# Fitting a minibinder to palmitoyl-protein hydrolase

A helix-borne tryptophan is the bulkiest residue in a largely hydrophobic site on mammalian palmitoyl-protein hydrolase, the target of this 93-residue minibinder. Every structure and binding effect here is a computed estimate, and none has been measured.

Target sequence: MCGNTMSVPLLNDAATVSGAERETAVVIFLHGLGDTGHSWADALSTIRLPHVKYICSHAPRIPVTLNMKMVMPSWFDLMGLSPEAPEDEAGIKKAAENIKALIEHEMKNGVPANQIILGGFSQGGALSLYTALTCPHPLAGIVALSCWPPLHRAFPQGPVEDIPGCHAQLLSSGDGSCEGIS

Starting binder: MRRDDLEEVLARIVEYAIRQQQRWIDSDPRVPRRRRRLRYEVDDDEDDGRFLLRIYSYEDDDPRIWIIIAAIFRRASPAARRRLRRALLRFLR

The predicted pose of the binder on its target:
């Protein structure tokens, strides 16, 4: 074991796409359940910009209750997909603190928070939203890409069964202006 | 790096995600043709400058929903909005 417990655990072994030029901005991207950072690093490298570093961290391998306690990469435990399912609050908070430490590491290395984008897919998308809401640093932006489960009734956009975006609405209590497909 | 470059990064990530969702829908034999229609909503909060994009699939009794959400604190530029709208139109034609 070469290193001790690192102050920035999500940076260890992260799949990083370096910028082609001086890196002045950072994208941190969080994969979904059972994946790794490599998939999104590959995807993001196809759309990269020269001054941007992309950090695709790997979730720890933990037992996942929803999947019969199978050990797989997961940011926090999943106990069900319905709105009534219990949430792993302690796991979510711990994962968010690790993301905040990664953000602060990049700030210490010269990239201000307003040049950092935090994003994620599915489970990683939910974690990105929670982290941004609880992070003291004003990030440049957040990209939450979620795919299931349905809306959470605790948010002001209303509980229309056909309306997606429960996780996305954590950032806003405002009204959605809708533009239908024509 | 400019603010415009960060908005471009955001737009590229969202555009990539839209394409991947469309590929998934097109390739899944369980999704009937009428459910391959996607809807989108854009919410610009002028006071906070927030930009929210939701993309979802409509279904009466099986709300399997794919959500693409983009939030830019403060505001999305007109260029970023146009790029996202063009990507949606190609996706939803």
């Amino acid at each position: 074991m070469c290193g001790n417990t690192m102050s920035v655990p999500l940076l260890n072994d992260a799949a990083t796409v370096s910028g082609a030029e001086r890196e002045t901005a950072v994208v941190i991207f969080l994969h979904g359940l059972g994946d790794t950072g490599h998939s999104w690093a590959d995807a993001l490298s196809t759309i990269r910009l020269p001054h941007v570093k992309y950090i695709c961290s790997h979730a720890p391998r933990i037992p996942v209750t929803l999947n019969m306690k199978m050990v797989m990469p997961s940011w926090f435990d999943l106990m069900g997909l319905s709105p009534e399912a219990p949430e792993d609050e302690a796991g979510i908070k711990k994962a968010a603190e690790n993301i905040k430490a990664l953000i602060e590491h990049e700030m210490k290395n010269g990239v201000p928070a307003n040049q950092i984008i935090l994003g994620g897919f599915s489970q990683g998308g939910a974690l990105s939203l929670y982290t941004a809401l609880t992070c003291p640093h004003p990030l440049a932006g957040i990209v939450a890409l979620s795919c299931w489960p349905p809306l959470h009734r605790a948010f002001p956009q209303g509980p229309v069964e056909d309306i997606p975006g429960c996780h996305a609405q954590l950032l806003s209590s405002g009204d959605g202006s809708c533009e239908g497909i024509s | 790096m400019r603010r415009d470059d960060l908005e471009e990064v955001l737009a590229r990530i969202v555009e990539y995600a839209i394409r991947q969702q469309q590929r998934w829908i097109d390739s899944d034999p369980r999704v009937p043709r009428r459910r391959r229609r996607l809807r989108y909503e854009v919410d610009d909060d002028e006071d906070d400058g927030r930009f929210l994009l939701r993309i979802y699939s409509y279904e009466d009794d099986d709300p399997r929903i794919w959500i693409i959400i983009a939030a830019i604190f403060r505001r999305a530029s007109p260029a970023a909005r146009r790029r996202l709208r063009r990507a949606l139109l190609r996706f939803l034609r």

The binder's first helix lies across target Trp40, Leu44, Ile47, Leu49 and Val143, while its third strand pairs with the target's backbone from Ile142 to Ser146. Each variant is built on the running best, initially this design.

1. Proline in place of Trp66: predicted binding improves over the running best. The tryptophan, in the loop before the binder's third strand, rests on target Cys147. Proline only grazes target Ser146, and binder Arg64 leaves target Trp148 as the pose shifts. Lost contacts hardly explain a gain, but proline's ring may stiffen the approach to the strand. Pro66 is carried forward.

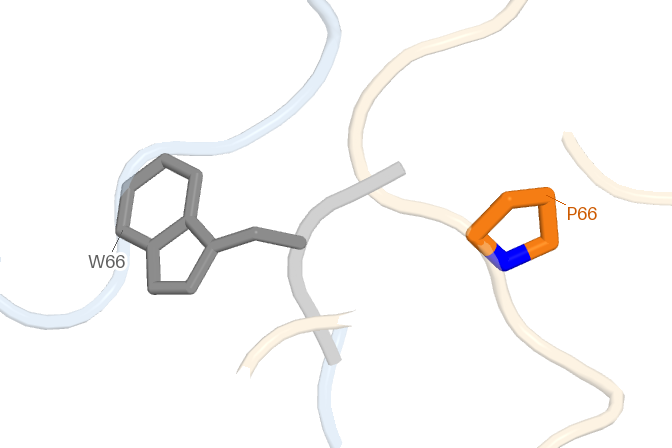
Proline in place of Trp66, with no target residue near enough to draw; close-ups show old side chains in gray, new ones in orange and target residues in blue. Only one of the repeated predictions is pictured each time, with dashes for its possible hydrogen bonds; the text counts only contacts that most of the models share.

2. For the variant with glutamine in place of Arg93, predicted affinity stays level. Neither side chain has a lasting hold on the target from the binder's tail, so the charge there seems dispensable. Arg93 stays.

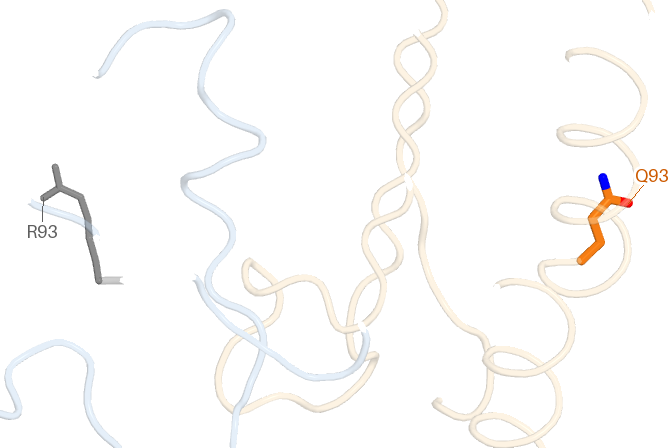
Glutamine in place of Arg93, with no target residue near enough to draw.

3. Alanine in place of Leu10, valine in place of Ile69, lysine in place of Arg74 and proline in place of Leu89 are together predicted to reduce affinity. Alanine barely reaches target Val143, which leucine covers. Binder positions 67 and 69 lose their backbone hydrogen bonds to target Ser146 and Ala144, although Val69 meets target Leu145. Lys74, like the arginine, only skims the target, and proline may distort the binder's second helix. The blame cannot be divided, and the set is dropped.

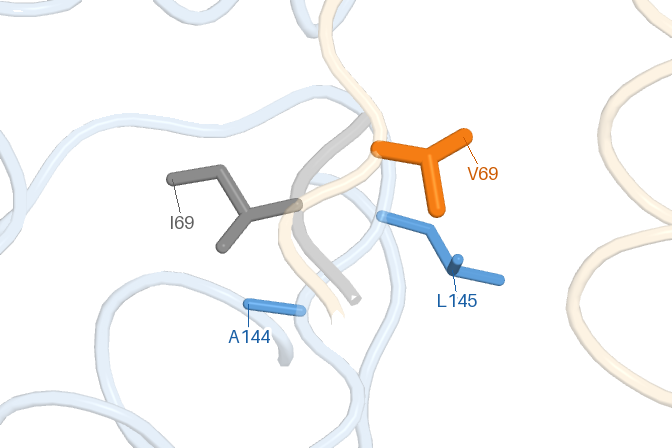
Valine in place of Ile69, beside target Ala144 and Leu145.

4. All told, the variant with alanine in place of Gln21, valine in place of Ile68, glutamate in place of Ile69 and phenylalanine in place of Ile72 is predicted to bind more weakly. Positions 21 and 68 still touch target Trp148 and Leu145, respectively, while Phe72 finds no stable partner. Glu69 keeps the backbone bond to target Ala144 but lies against target Leu170. A charge beside leucine could be costly, though that replacement is not isolated. None is kept.

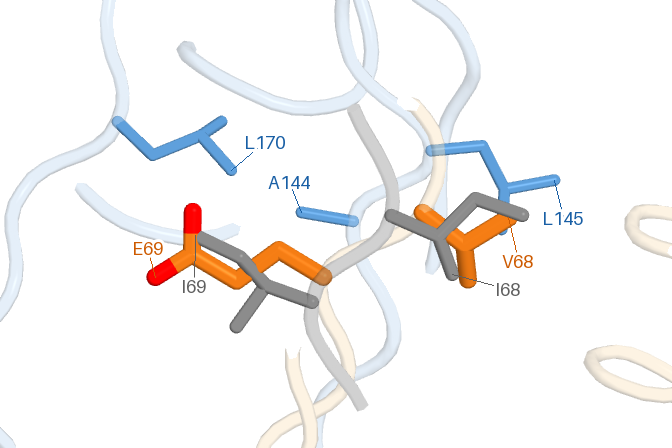
Glutamate in place of Ile69 and valine in place of Ile68, with target Ala144, Leu145 and Leu170.

5. Leucine in place of Arg12, asparagine in place of Ile65, valine in place of Ile67 and glutamate in place of Ile72: computed binding deteriorates. From the first helix, Arg12 hydrogen-bonds to the backbone of target Ile47 and Arg48 and lies along Ile47 and Leu49. Leucine, with no side-chain donor, retains only the Ile47 contact. Position 65 remains free. The binder's strand also slips by one residue, so that Ile68, Ala70 and Glu72 take over the pairing from position 67 and its neighbors. Losing the arginine is a plausible cause among several, and the variant is set aside.

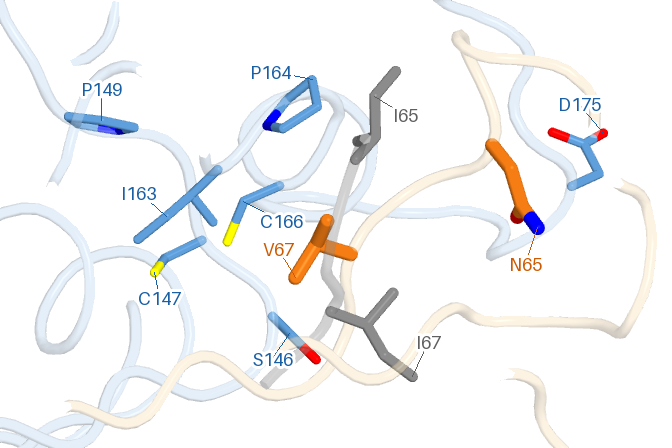
Valine in place of Ile67 and asparagine in place of Ile65, near target Ser146, Cys147 and Pro149.

6. With leucine in place of Arg81, expected affinity is about level. In the binder's second helix, arginine just brushes target Pro138 and leucine makes no lasting contact. Binder Phe73 settles against target Ala140 without evident benefit, and Arg81 stays.

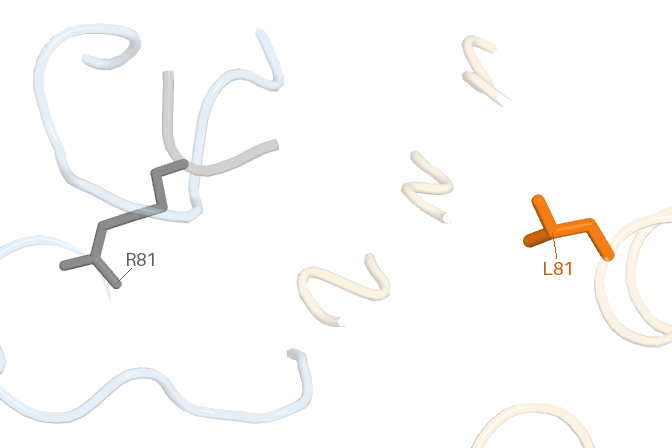
Leucine in place of Arg81, with no target residue near enough to draw.

7. Histidine in place of Leu89 is classed as affinity-reducing in the prediction. Neither residue engages the target, yet the binder's strand again slips by one position. The effect is presumably indirect: leucine may help seat the second helix within the binder in a way that the more polar histidine cannot. Leu89 stays.

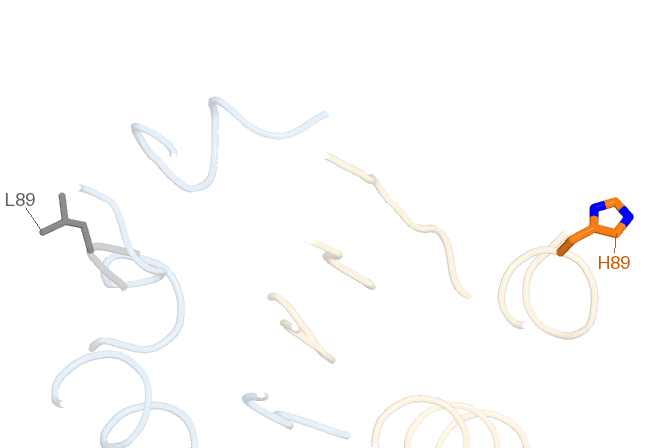
Histidine in place of Leu89, with no target residue near enough to draw.

8. Overall, the variant with valine in place of Ala17, valine in place of Ile67, serine in place of Ala70 and glutamate in place of Leu88 is predicted to bind far more weakly. The binder adopts a different pose. Val17 still meets target Leu145, but position 67 bonds to target Cys147 instead of Ser146, and Ser70 pairs with target Ala144. Glu88 gives up leucine's hydrophobic contact with target Leu133. No single cause emerges from such a rearrangement, and the set is discarded.

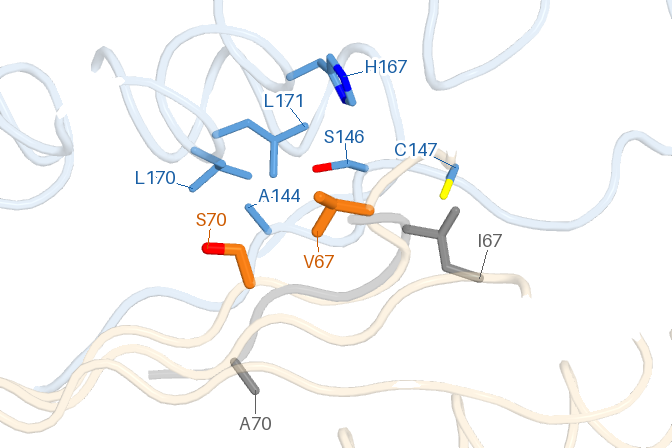
Valine in place of Ile67 and serine in place of Ala70, with target residues including Ala144, Ser146 and Cys147.

9. Alanine in place of Leu6, proline in place of Asp60, arginine in place of Asp62 and valine in place of Ile67: modelled binding improves. Ala6 gives up leucine's contact with target Ala140 but still touches Gln115 and Ile117, and its backbone now hydrogen-bonds to Gln115. Binder Asp5 gains a bond to target Thr24, and binder Val9 trades target Ile117 for Val27 and Tyr54, while binder Tyr16 leaves target Trp40. The smaller residue may let the helix settle differently, though credit belongs to the group. Loop positions 60 and 62 stay clear of the target, and Val67 preserves the bond to target Ser146. All four are carried forward.

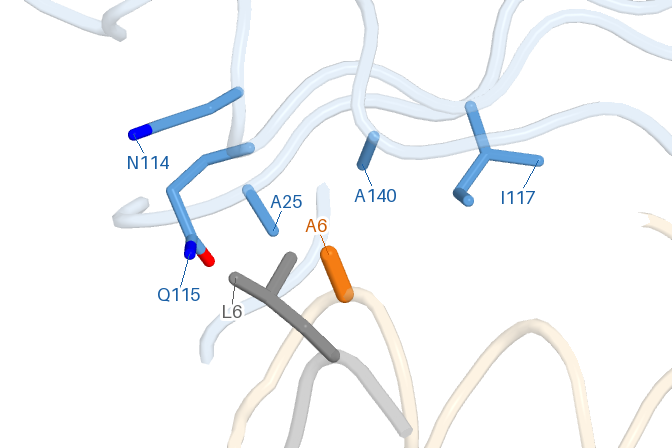
Alanine in place of Leu6, among target Ala25, Asn114, Gln115, Ile117 and Ala140.

10. For the variant with aspartate in place of Arg62, computed affinity stays level. Neither charge makes a stable target contact, suggesting that Arg62 contributes little to the previous gain. The binder's strand slips by one residue here too, so slipping need not be harmful. Arg62 remains.

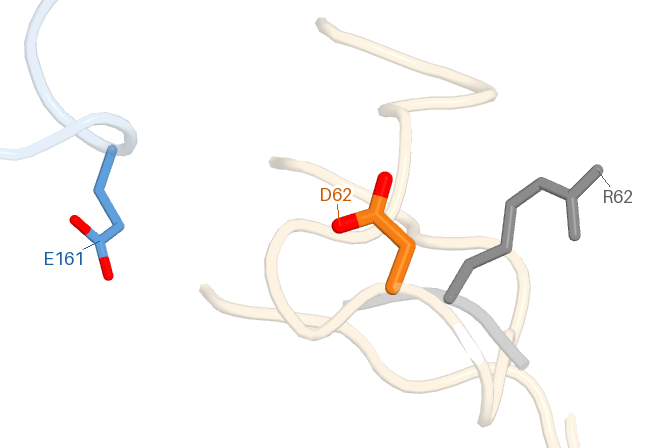
Aspartate in place of Arg62, near target Glu161.

11. Alanine in place of Asp4, isoleucine in place of Val67, leucine in place of Arg74 and aspartate in place of Leu88 together rate as strongly affinity-reducing in the model. In the running best, binder Asp4 hydrogen-bonds to target Gln115 and binder Arg74 to the backbone of target Asn114. Their nonpolar replacements lose these bonds, and the strand pairing with target Ser146 and Ala144 goes too. Position 88 is off the target before and after, though a charge might unsettle its helix. Nothing is kept.

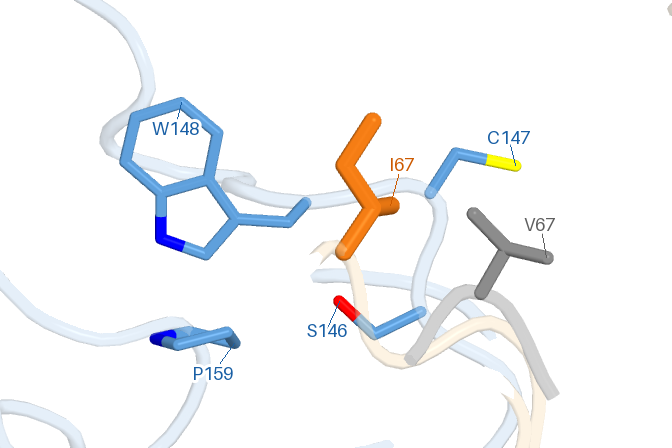
Isoleucine in place of Val67, with target Ser146, Cys147, Trp148 and Pro159.

12. Taken together, methionine in place of Ala6, asparagine in place of Arg62, leucine in place of Arg74 and methionine in place of Leu88 give far weaker predicted binding. Met6 reaches target Ala25 and Ala140 but loses the backbone bond to Gln115. The binder's new contacts with target Thr24, Val27 and Tyr54 vanish, as though bulk pushes the helix back. Leu74 again misses the bond to target Asn114, and positions 62 and 88 remain unengaged. This variant and the previous one both replace Arg74 and Leu88, so neither position can be singled out. The set is dropped.

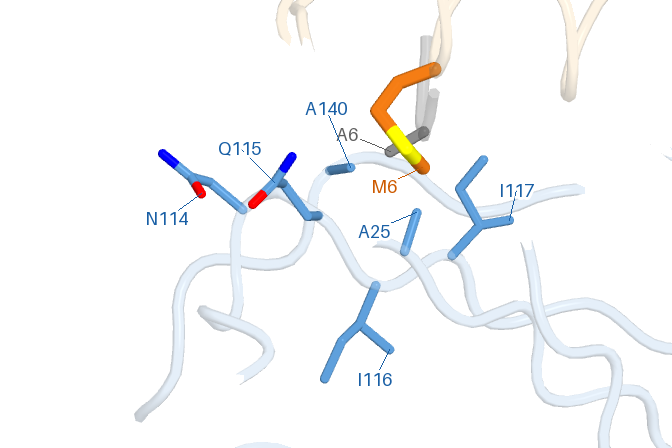
Methionine in place of Ala6, with target residues including Ala25, Gln115, Ile117 and Ala140.

13. Tryptophan in place of Arg12: predicted binding deteriorates sharply. The ring touches target Ile47 but loses Leu49 and the hydrogen bonds to the backbone of Ile47 and Arg48. Binder Tyr16 also comes off target Ile47. This lone replacement echoes the leucine in variant 5, suggesting that the spot needs arginine's flexible reach and hydrogen-bond donors more than hydrophobic bulk. Arg12 stays.

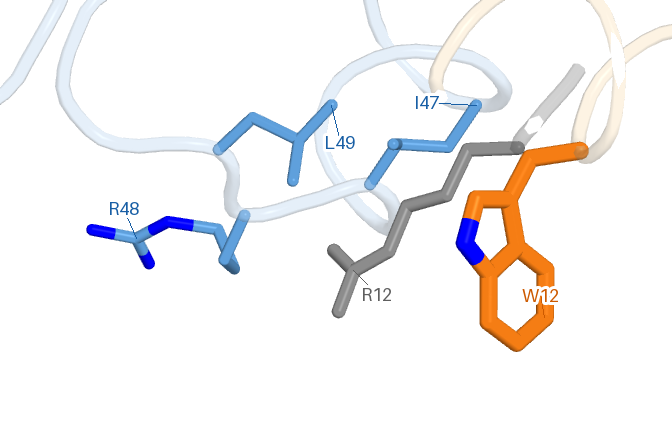
Tryptophan in place of Arg12, beside target Ile47, Arg48 and Leu49.

14. For the variant with tyrosine in place of Arg93, modelled affinity stays level. Like arginine and glutamine, the aromatic ring finds no lasting target partner from the binder's tail. It is not adopted.

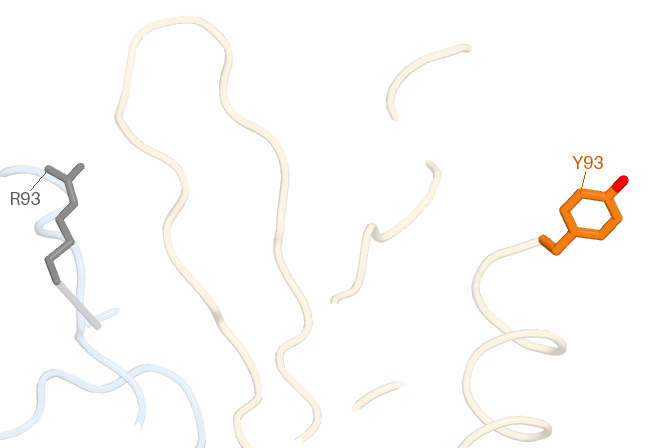
Tyrosine in place of Arg93, with no target residue near enough to draw.

15. Valine in place of Ile68 comes out affinity-neutral in the prediction. Isoleucine lies against target Leu145, whereas valine touches target Cys147 and pairs with the Ser146 backbone. As the strand slips, binder Ile69 takes over target Leu145, and binder Ala70 and Ile72 bond to target Ala144 and Ile142. Equivalent contacts seem to offset those lost, and Ile68 stays.

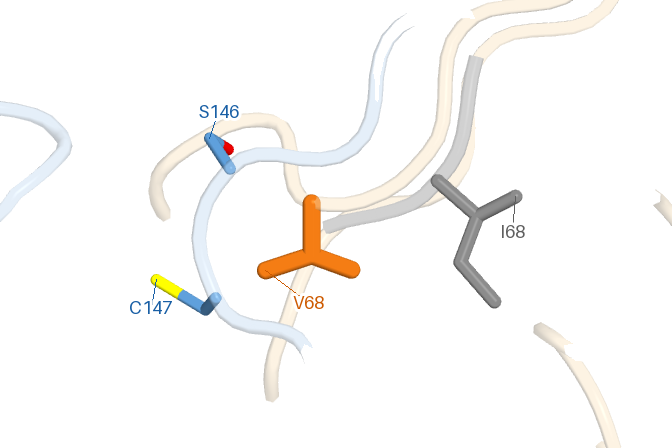
Valine in place of Ile68, beside target Ser146 and Cys147.

The overall best is variant 9, which carries Ala6, Pro60, Arg62, Pro66 and Val67. It is predicted to bind far better than the starting design, with a confidently modelled interface.

Final binder: MRRDDAEEVLARIVEYAIRQQQRWIDSDPRVPRRRRRLRYEVDDDEDDGRFLLRIYSYEPDRPRIPVIIAAIFRRASPAARRRLRRALLRFLR

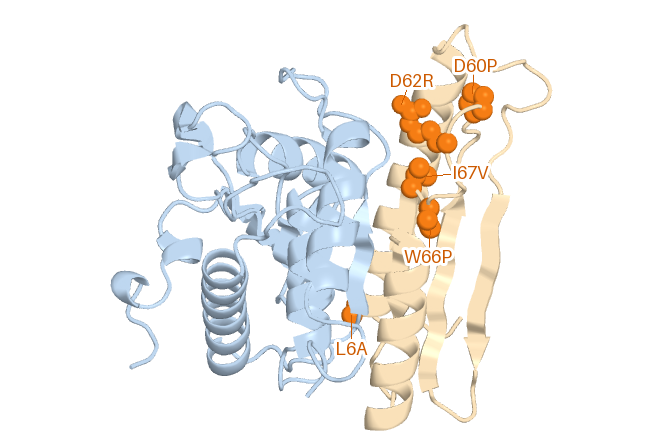
The final complex, with the target pale blue, the binder pale orange and side chains that differ from the start as orange spheres.

The predictions favor a binder that holds this target with both a helix and a strand. On the helix, the clearest preference is for arginine at position 12, bonding to the backbone of target Ile47 and Arg48. Hydrophobic Val9, Leu10, Ile13, Tyr16 and Ala17 cover the patch that includes target Val27, Leu44, Ile47, Ile117, Val143 and Leu145. A small residue at 6 and hydrogen-bonding side chains at 4, 5 and 74 appear to suit the rim at target Thr24, Asn114 and Gln115, although that evidence comes from combined replacements.

On the strand, the predictions favor proline at 66, followed by mostly hydrophobic residues that pair with target Ser146, Ala144 and Ile142, cover Leu145 and lead to Phe73 against target Ile142. The exact register can vary, and positions 62, 81 and 93 tolerate the changes tried. They argue against hydrophobic bulk at 12 and histidine at 89, and more tentatively against a charge at 69 or giving up Arg74 or Leu88.